Reshaping a minibinder for KaiA

The target was the C-terminal domain of the circadian clock protein KaiA from Thermosynechococcus vestitus: DTAFFFRRMSPADKRKLLDELRSIYRTIVLEYFNTDAKVNERIDEFVSKAFFADISVSQVLEIHVELMDTFSKQLKLEGRSEDILLDYRLTLIDVIAHLCEMYRRSIPR

The starting binder had 63 residues: PGRREGETEEEYAARVEEFMEELIEILARMKAGVEAEIERDGPSPRSERTLALLERYLAAARS

Predicted structure:
Amino acid sequence: DTAFFFRRMSPADKRKLLDELRSIYRTIVLEYFNTDAKVNERIDEFVSKAFFADISVSQVLEIHVELMDTFSKQLKLEGRSEDILLDYRLTLIDVIAHLCEMYRRSIPR
Amino acid sequence: PGRREGETEEEYAARVEEFMEELIEILARMKAGVEAEIERDGPSPRSERTLALLERYLAAARS
């Protein structure tokens, strides 16, 4: 096996990769509803990194949930509605769909 | 991901299919949640857009 797979990484390398994924994912969420073509580039970047590192399904979900929890706490402190978090579900859906396609293309047929 | 050391093409394909099934299941669960939301609160532009996207991606993933 290789050190490139997440499950084989040192704790320091795992944290570094997760921080990178979290940063990219936050950018995707914050820019998703802007008419900015670079969001697709960020989705491709996230999906590629997750795919080649063999990141688990649950880890992808944890990244999303952690960000939503962070936003929820901030919105509550500001006395603002949390309805916008429902819109961020579109980000997760789009990322999952792109990841599925990347896995599909990795096998013959 | 690439094949693991000692993994046959058949074993790799099976592992990839299992992972894809997990992702599809997540999308299906999200769809059911949006459907419950619509039943409870009535449709909205947000819920209709989200449901349409889920239906489109699930159809593509299952084809």

The site was mostly helical, with a hydrophobic stretch around KaiA's V57, I93, I96 and Y103, bordered by its charged D54, D87, R89 and D94. The binder covered it with two helices and an N-terminal loop. Every structure and effect on binding here came from computation, and none was measured. Each design made swaps in the best binder so far, called the reference.

We began with P1V+R46Y. In the loop, P1 touched KaiA's F5, F51, D54 and Y103; in helix 2, R46 lay against KaiA's D83 and L86 and formed a salt bridge with its D87. Computed binding went down sharply. Valine kept most of proline's neighbors, while tyrosine met only KaiA's D87. Losing the charge pair may have hurt, though neither swap was isolated.

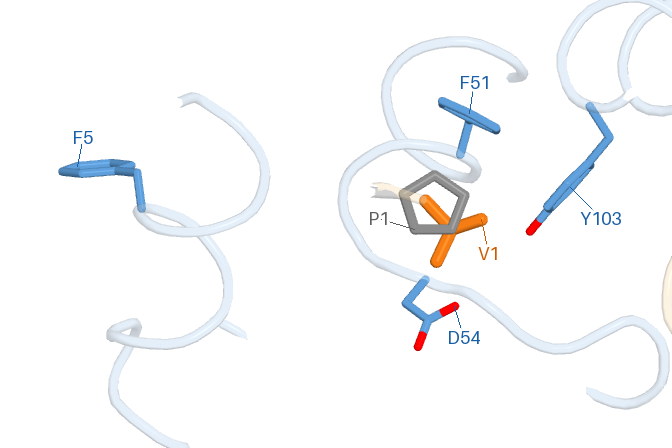
P1V beside KaiA's F5, F51, D54 and Y103, with the old side chain gray, the new one orange and target residues blue. The close-ups each come from a single predicted structure, whose polar contacts are dashed; the discussion ignores those that don't recur across predictions.

Next came L23I, in helix 1, where leucine rested on KaiA's V57, I96, L99 and C100. The predicted effect was positive, and this became the reference. Isoleucine kept those partners except L99. Its branching perhaps suited the hydrophobic surface, but the contacts offered no clear explanation.

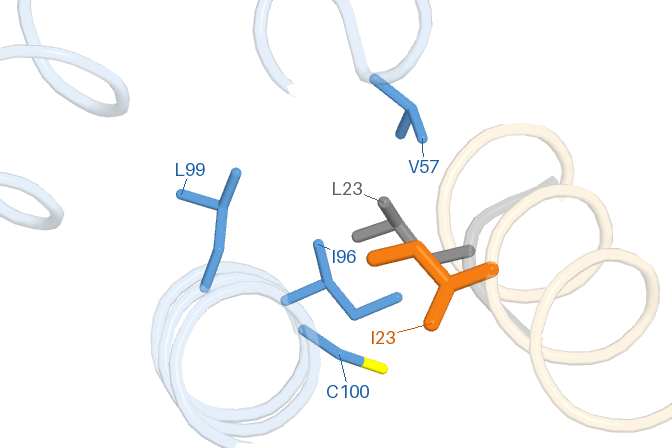
L23I among KaiA's V57, I96, L99 and C100.

R46S shortened the arginine that paired with KaiA's D87. The design was inferior by the score. Serine hydrogen-bonded to KaiA's D87 and R89, which apparently did not make up for arginine's charge and reach along an acidic patch.

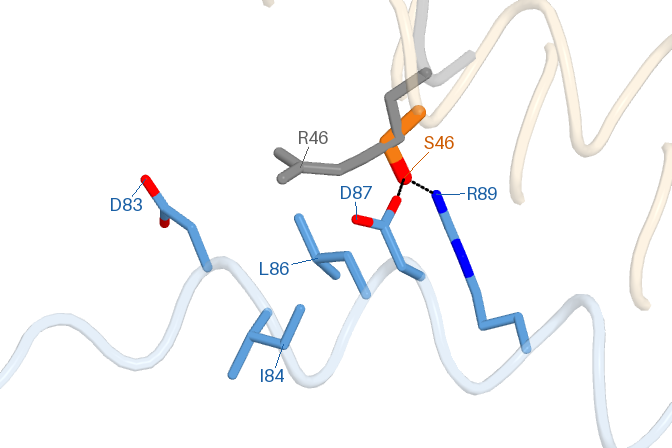
R46S near KaiA's D83, L86, D87 and R89.

R4K changed a loop arginine that touched KaiA's F5 and R7 and formed a salt bridge with its D54. The swap was predicted to impair binding. Lysine lost the bridge and sat near KaiA's R7 and R8, plausibly leaving repulsion without a compensating attraction.

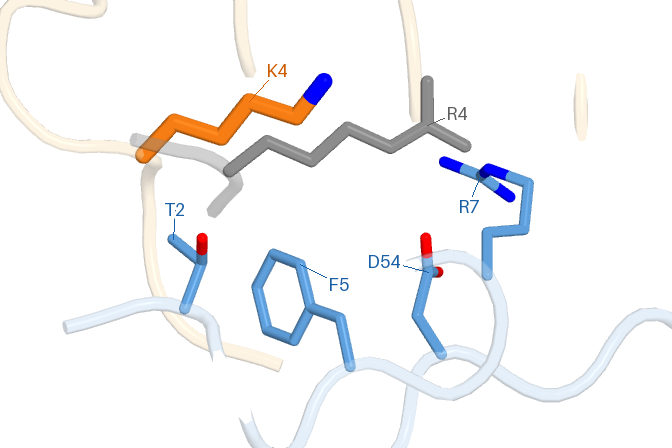
R4K with KaiA's F5, R7 and D54.

F19L+E37Q+Y57P involved both helices. F19 contacted KaiA's V57, L99 and Y103, and E37 paired with its R89; Y57 lay on its I93 and A97 and hydrogen-bonded to its D94. The calculation disfavored this design. Leucine retained only KaiA's Y103, glutamine gave up the salt bridge, and proline lost the hydrogen bond. Any of these could have mattered, as could proline's tendency to disrupt helices.

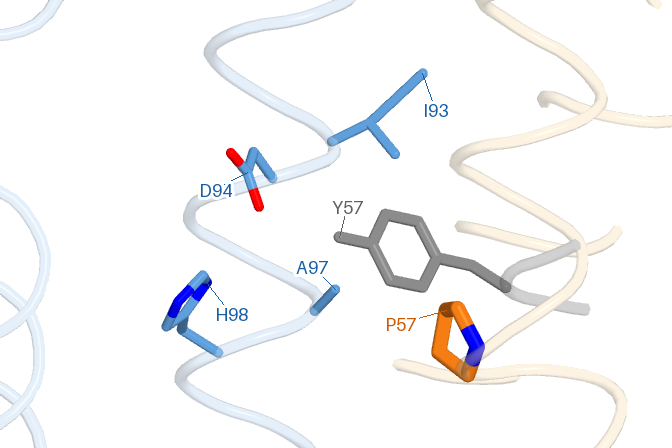
Y57P opposite KaiA's I93, D94 and A97.

In R3Y+M20F+T50E, the loop's R3 had grazed KaiA's F5, M20 in helix 1 had met its C100 and R104, and T50 in helix 2 its L90. Computed binding went down. Glutamate paired with KaiA's R89 and phenylalanine reached its Y103, but the binder's V16 and I23 lost some packing. The larger side chains may have disturbed the fit.

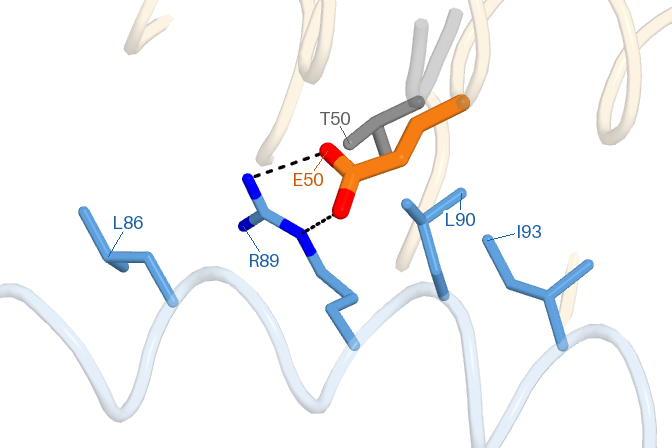
T50E beside KaiA's R89, L90 and I93.

R15K+R46Y replaced an arginine in each helix, paired respectively with KaiA's D54 and D87. The predicted effect was strongly negative. Lysine preserved its bridge, whereas tyrosine offered a hydrogen bond instead. Both designs containing Y46 had now fared badly, casting suspicion on a neutral ring there without isolating it.

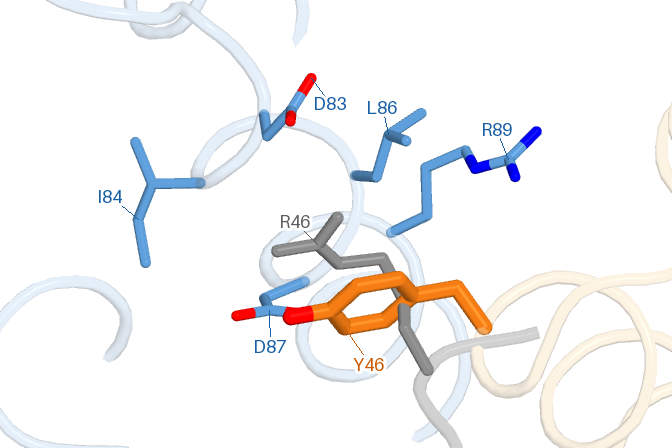
R46Y near KaiA's D83, L86, D87 and R89.

R4K+V16L changed the loop arginine paired with KaiA's D54 and a helix 1 valine touching its Y103 and I107. This design was superior by the score and became the reference. K4 had no stable partner, but leucine added KaiA's S106, and the binder's E9, Y12 and A13 settled against KaiA's P108. Since R4K alone had been disfavored, V16L probably supplied the gain, perhaps by filling the space better.

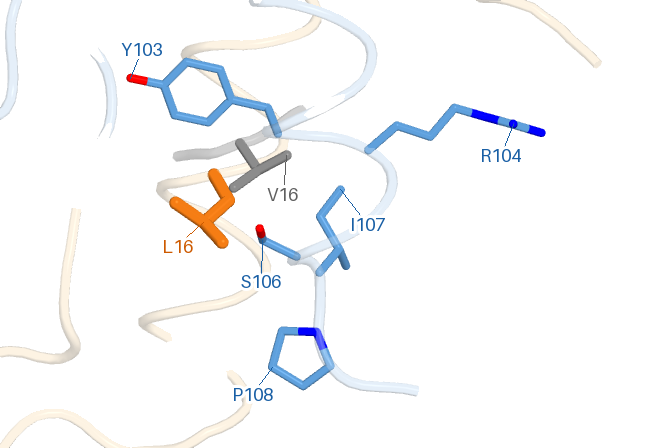
V16L against KaiA's Y103, S106, I107 and P108.

Then came E5D+R46S+Y57K. The loop's E5 had no lasting contact, R46 paired with KaiA's D87, and Y57 hydrogen-bonded to its D94. Computed binding went up slightly, and all three swaps were carried forward. D5 remained unengaged, K57 formed a salt bridge with KaiA's D94, and S46 hydrogen-bonded to its D87 and R89. The binder's R49 took over the bridge to KaiA's D87. These new charge pairs may have offset the cost seen with R46S alone.

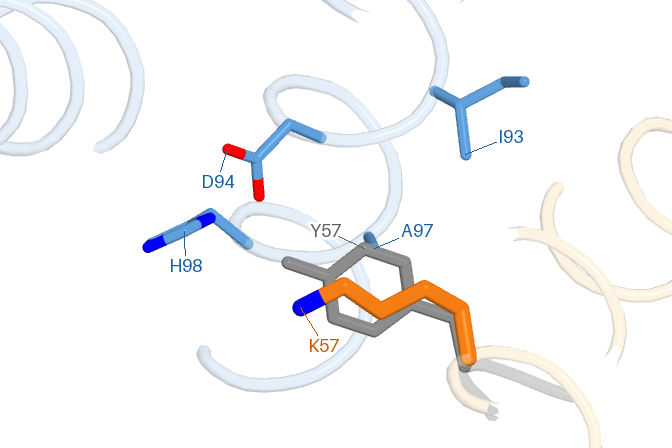
Y57K opposite KaiA's I93, D94 and A97.

In P1M+K4R+I23N, proline had touched KaiA's F51, D54 and Y103, lysine had brushed its R7, and isoleucine had occupied the patch around its I96. Computed binding was essentially unchanged. R4 regained the bridge to KaiA's D54, while M1 and N23 hydrogen-bonded to the target backbone at F51 and I96, respectively. These gains may have balanced the cost of a polar group in hydrophobic surroundings.

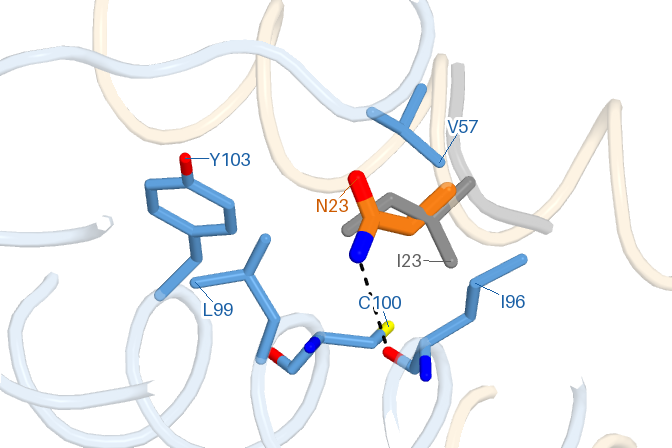
I23N among KaiA's V57, I96, C100 and Y103.

A13W+I24Q+R49F followed. In helix 1, A13 touched KaiA's P108 and I24 scarcely reached its C100; in helix 2, R49 paired with its D87. The design was predicted to impair binding. Tryptophan added KaiA's I107 and phenylalanine found its L90, but the lost salt bridge possibly outweighed that packing.

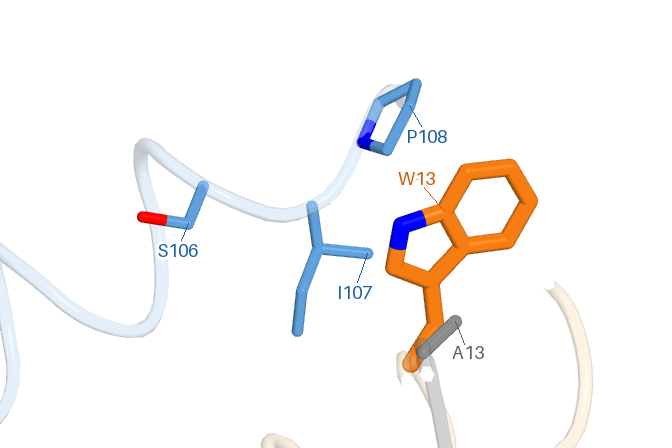
A13W beside KaiA's S106, I107 and P108.

R15H+M20R altered helix 1, where R15 now lacked a steady partner and M20 lay against KaiA's C100, R104 and I107. The predicted effect was about neutral. Histidine only skimmed KaiA's D54, and arginine contacted its C100, Y103 and R104. Arginine's long hydrocarbon stem may have stood in for methionine.

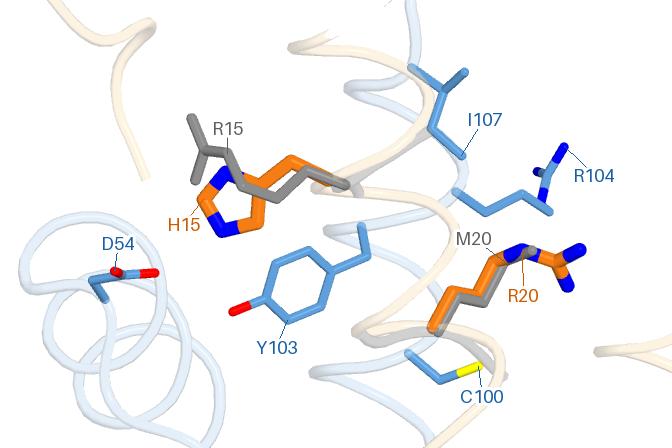
M20R and R15H with KaiA's D54, C100, Y103, R104 and I107.

A13L enlarged the alanine facing KaiA's P108. Computed binding stayed about level. Leucine touched that same proline, suggesting that extra bulk had little to gain here.

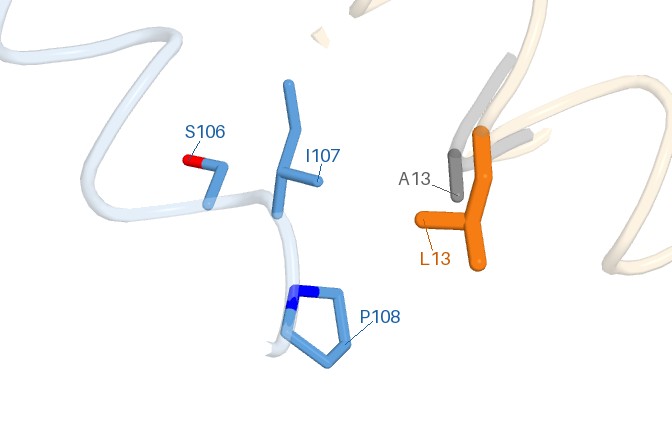
A13L next to KaiA's S106, I107 and P108.

In K4W+A13Y+L54W, the outgoing residues had grazed KaiA's R7, touched its P108 and, from helix 2, rested on its I93. The calculation strongly disfavored the design. The rings kept those partners, and W4 hydrogen-bonded to KaiA's D54, yet the binder's E9 and Y12 left KaiA's P108. That also happened with A13L at no clear cost, so it hardly explained the drop. Crowding was one possibility.

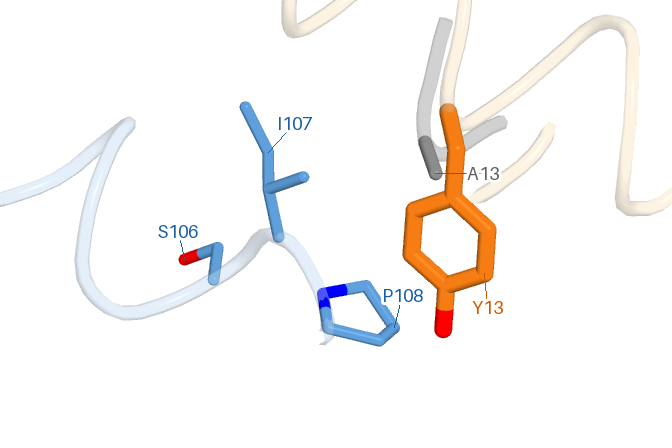
A13Y facing KaiA's S106, I107 and P108.

G2F+T50F+A60E changed the loop and helix 2. G2 lightly touched KaiA's D1 and A3, as A60 did its R104; T50 lay on KaiA's L90 and hydrogen-bonded to its R89. The predicted effect was negative. F2 reached KaiA's A3, R7 and F52, F50 added its I93, and the backbone of E60 bonded to its R104. Losing threonine's hydrogen bond may have contributed to the decline.

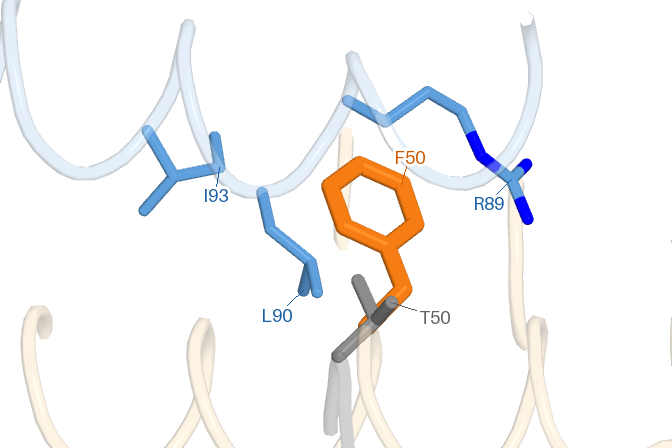
T50F against KaiA's R89, L90 and I93.

G2P+L27F replaced that same lightly engaged glycine and a helix 1 leucine resting on KaiA's I96. By the score, it roughly tied with the reference, which stayed in place. Proline met KaiA's F5 and F52, and phenylalanine spread across its I93, I96 and A97. Packing lost by the binder's L16 and E17 perhaps cancelled those gains.

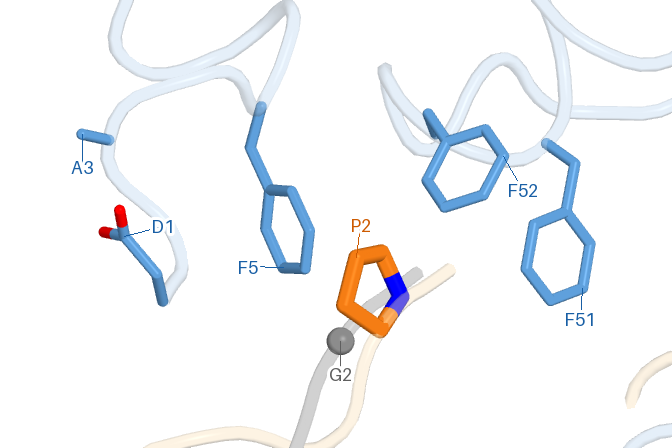
G2P near KaiA's D1, A3, F5 and F52.

The best design overall thus carried R4K+E5D+V16L+I23 in place of L23, together with R46S+Y57K. It was far superior to the start by the score, with a confidently modelled interface.

Its sequence was: PGRKDGETEEEYAARLEEFMEEIIEILARMKAGVEAEIERDGPSPSSERTLALLERKLAAARS

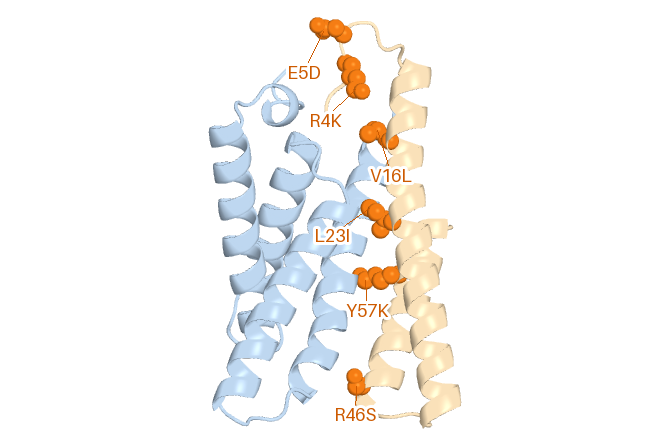
The final complex, with KaiA pale blue, the binder pale orange and side chains differing from the start as orange spheres.

So what did KaiA want from a binder? The predictions favored a hydrophobic face on helix 1. The best evidence supported isoleucine at binder position 23, against KaiA's V57, I96 and C100, and leucine at 16, against its Y103 and I107. The binder's F19, M20, I26, L27 and M30 completed that face, with L53 and L54 alongside from helix 2.

At the border, the favored design had complementary polar groups: lysine at 57 for KaiA's D94, arginine at 46 or, later, 49 for its D87, and glutamate at 37 and threonine at 50 for its R89. Most of that evidence came from combined swaps and was less certain.

The predictions argued against leaving KaiA's D87 without a positive partner, especially with tyrosine at binder position 46. More tentatively, they disfavored proline in helix 2, larger residues at 50, and several bulky aromatics added together. Extra size at 13 brought no benefit, and new contacts often failed to raise computed binding when existing ones were lost.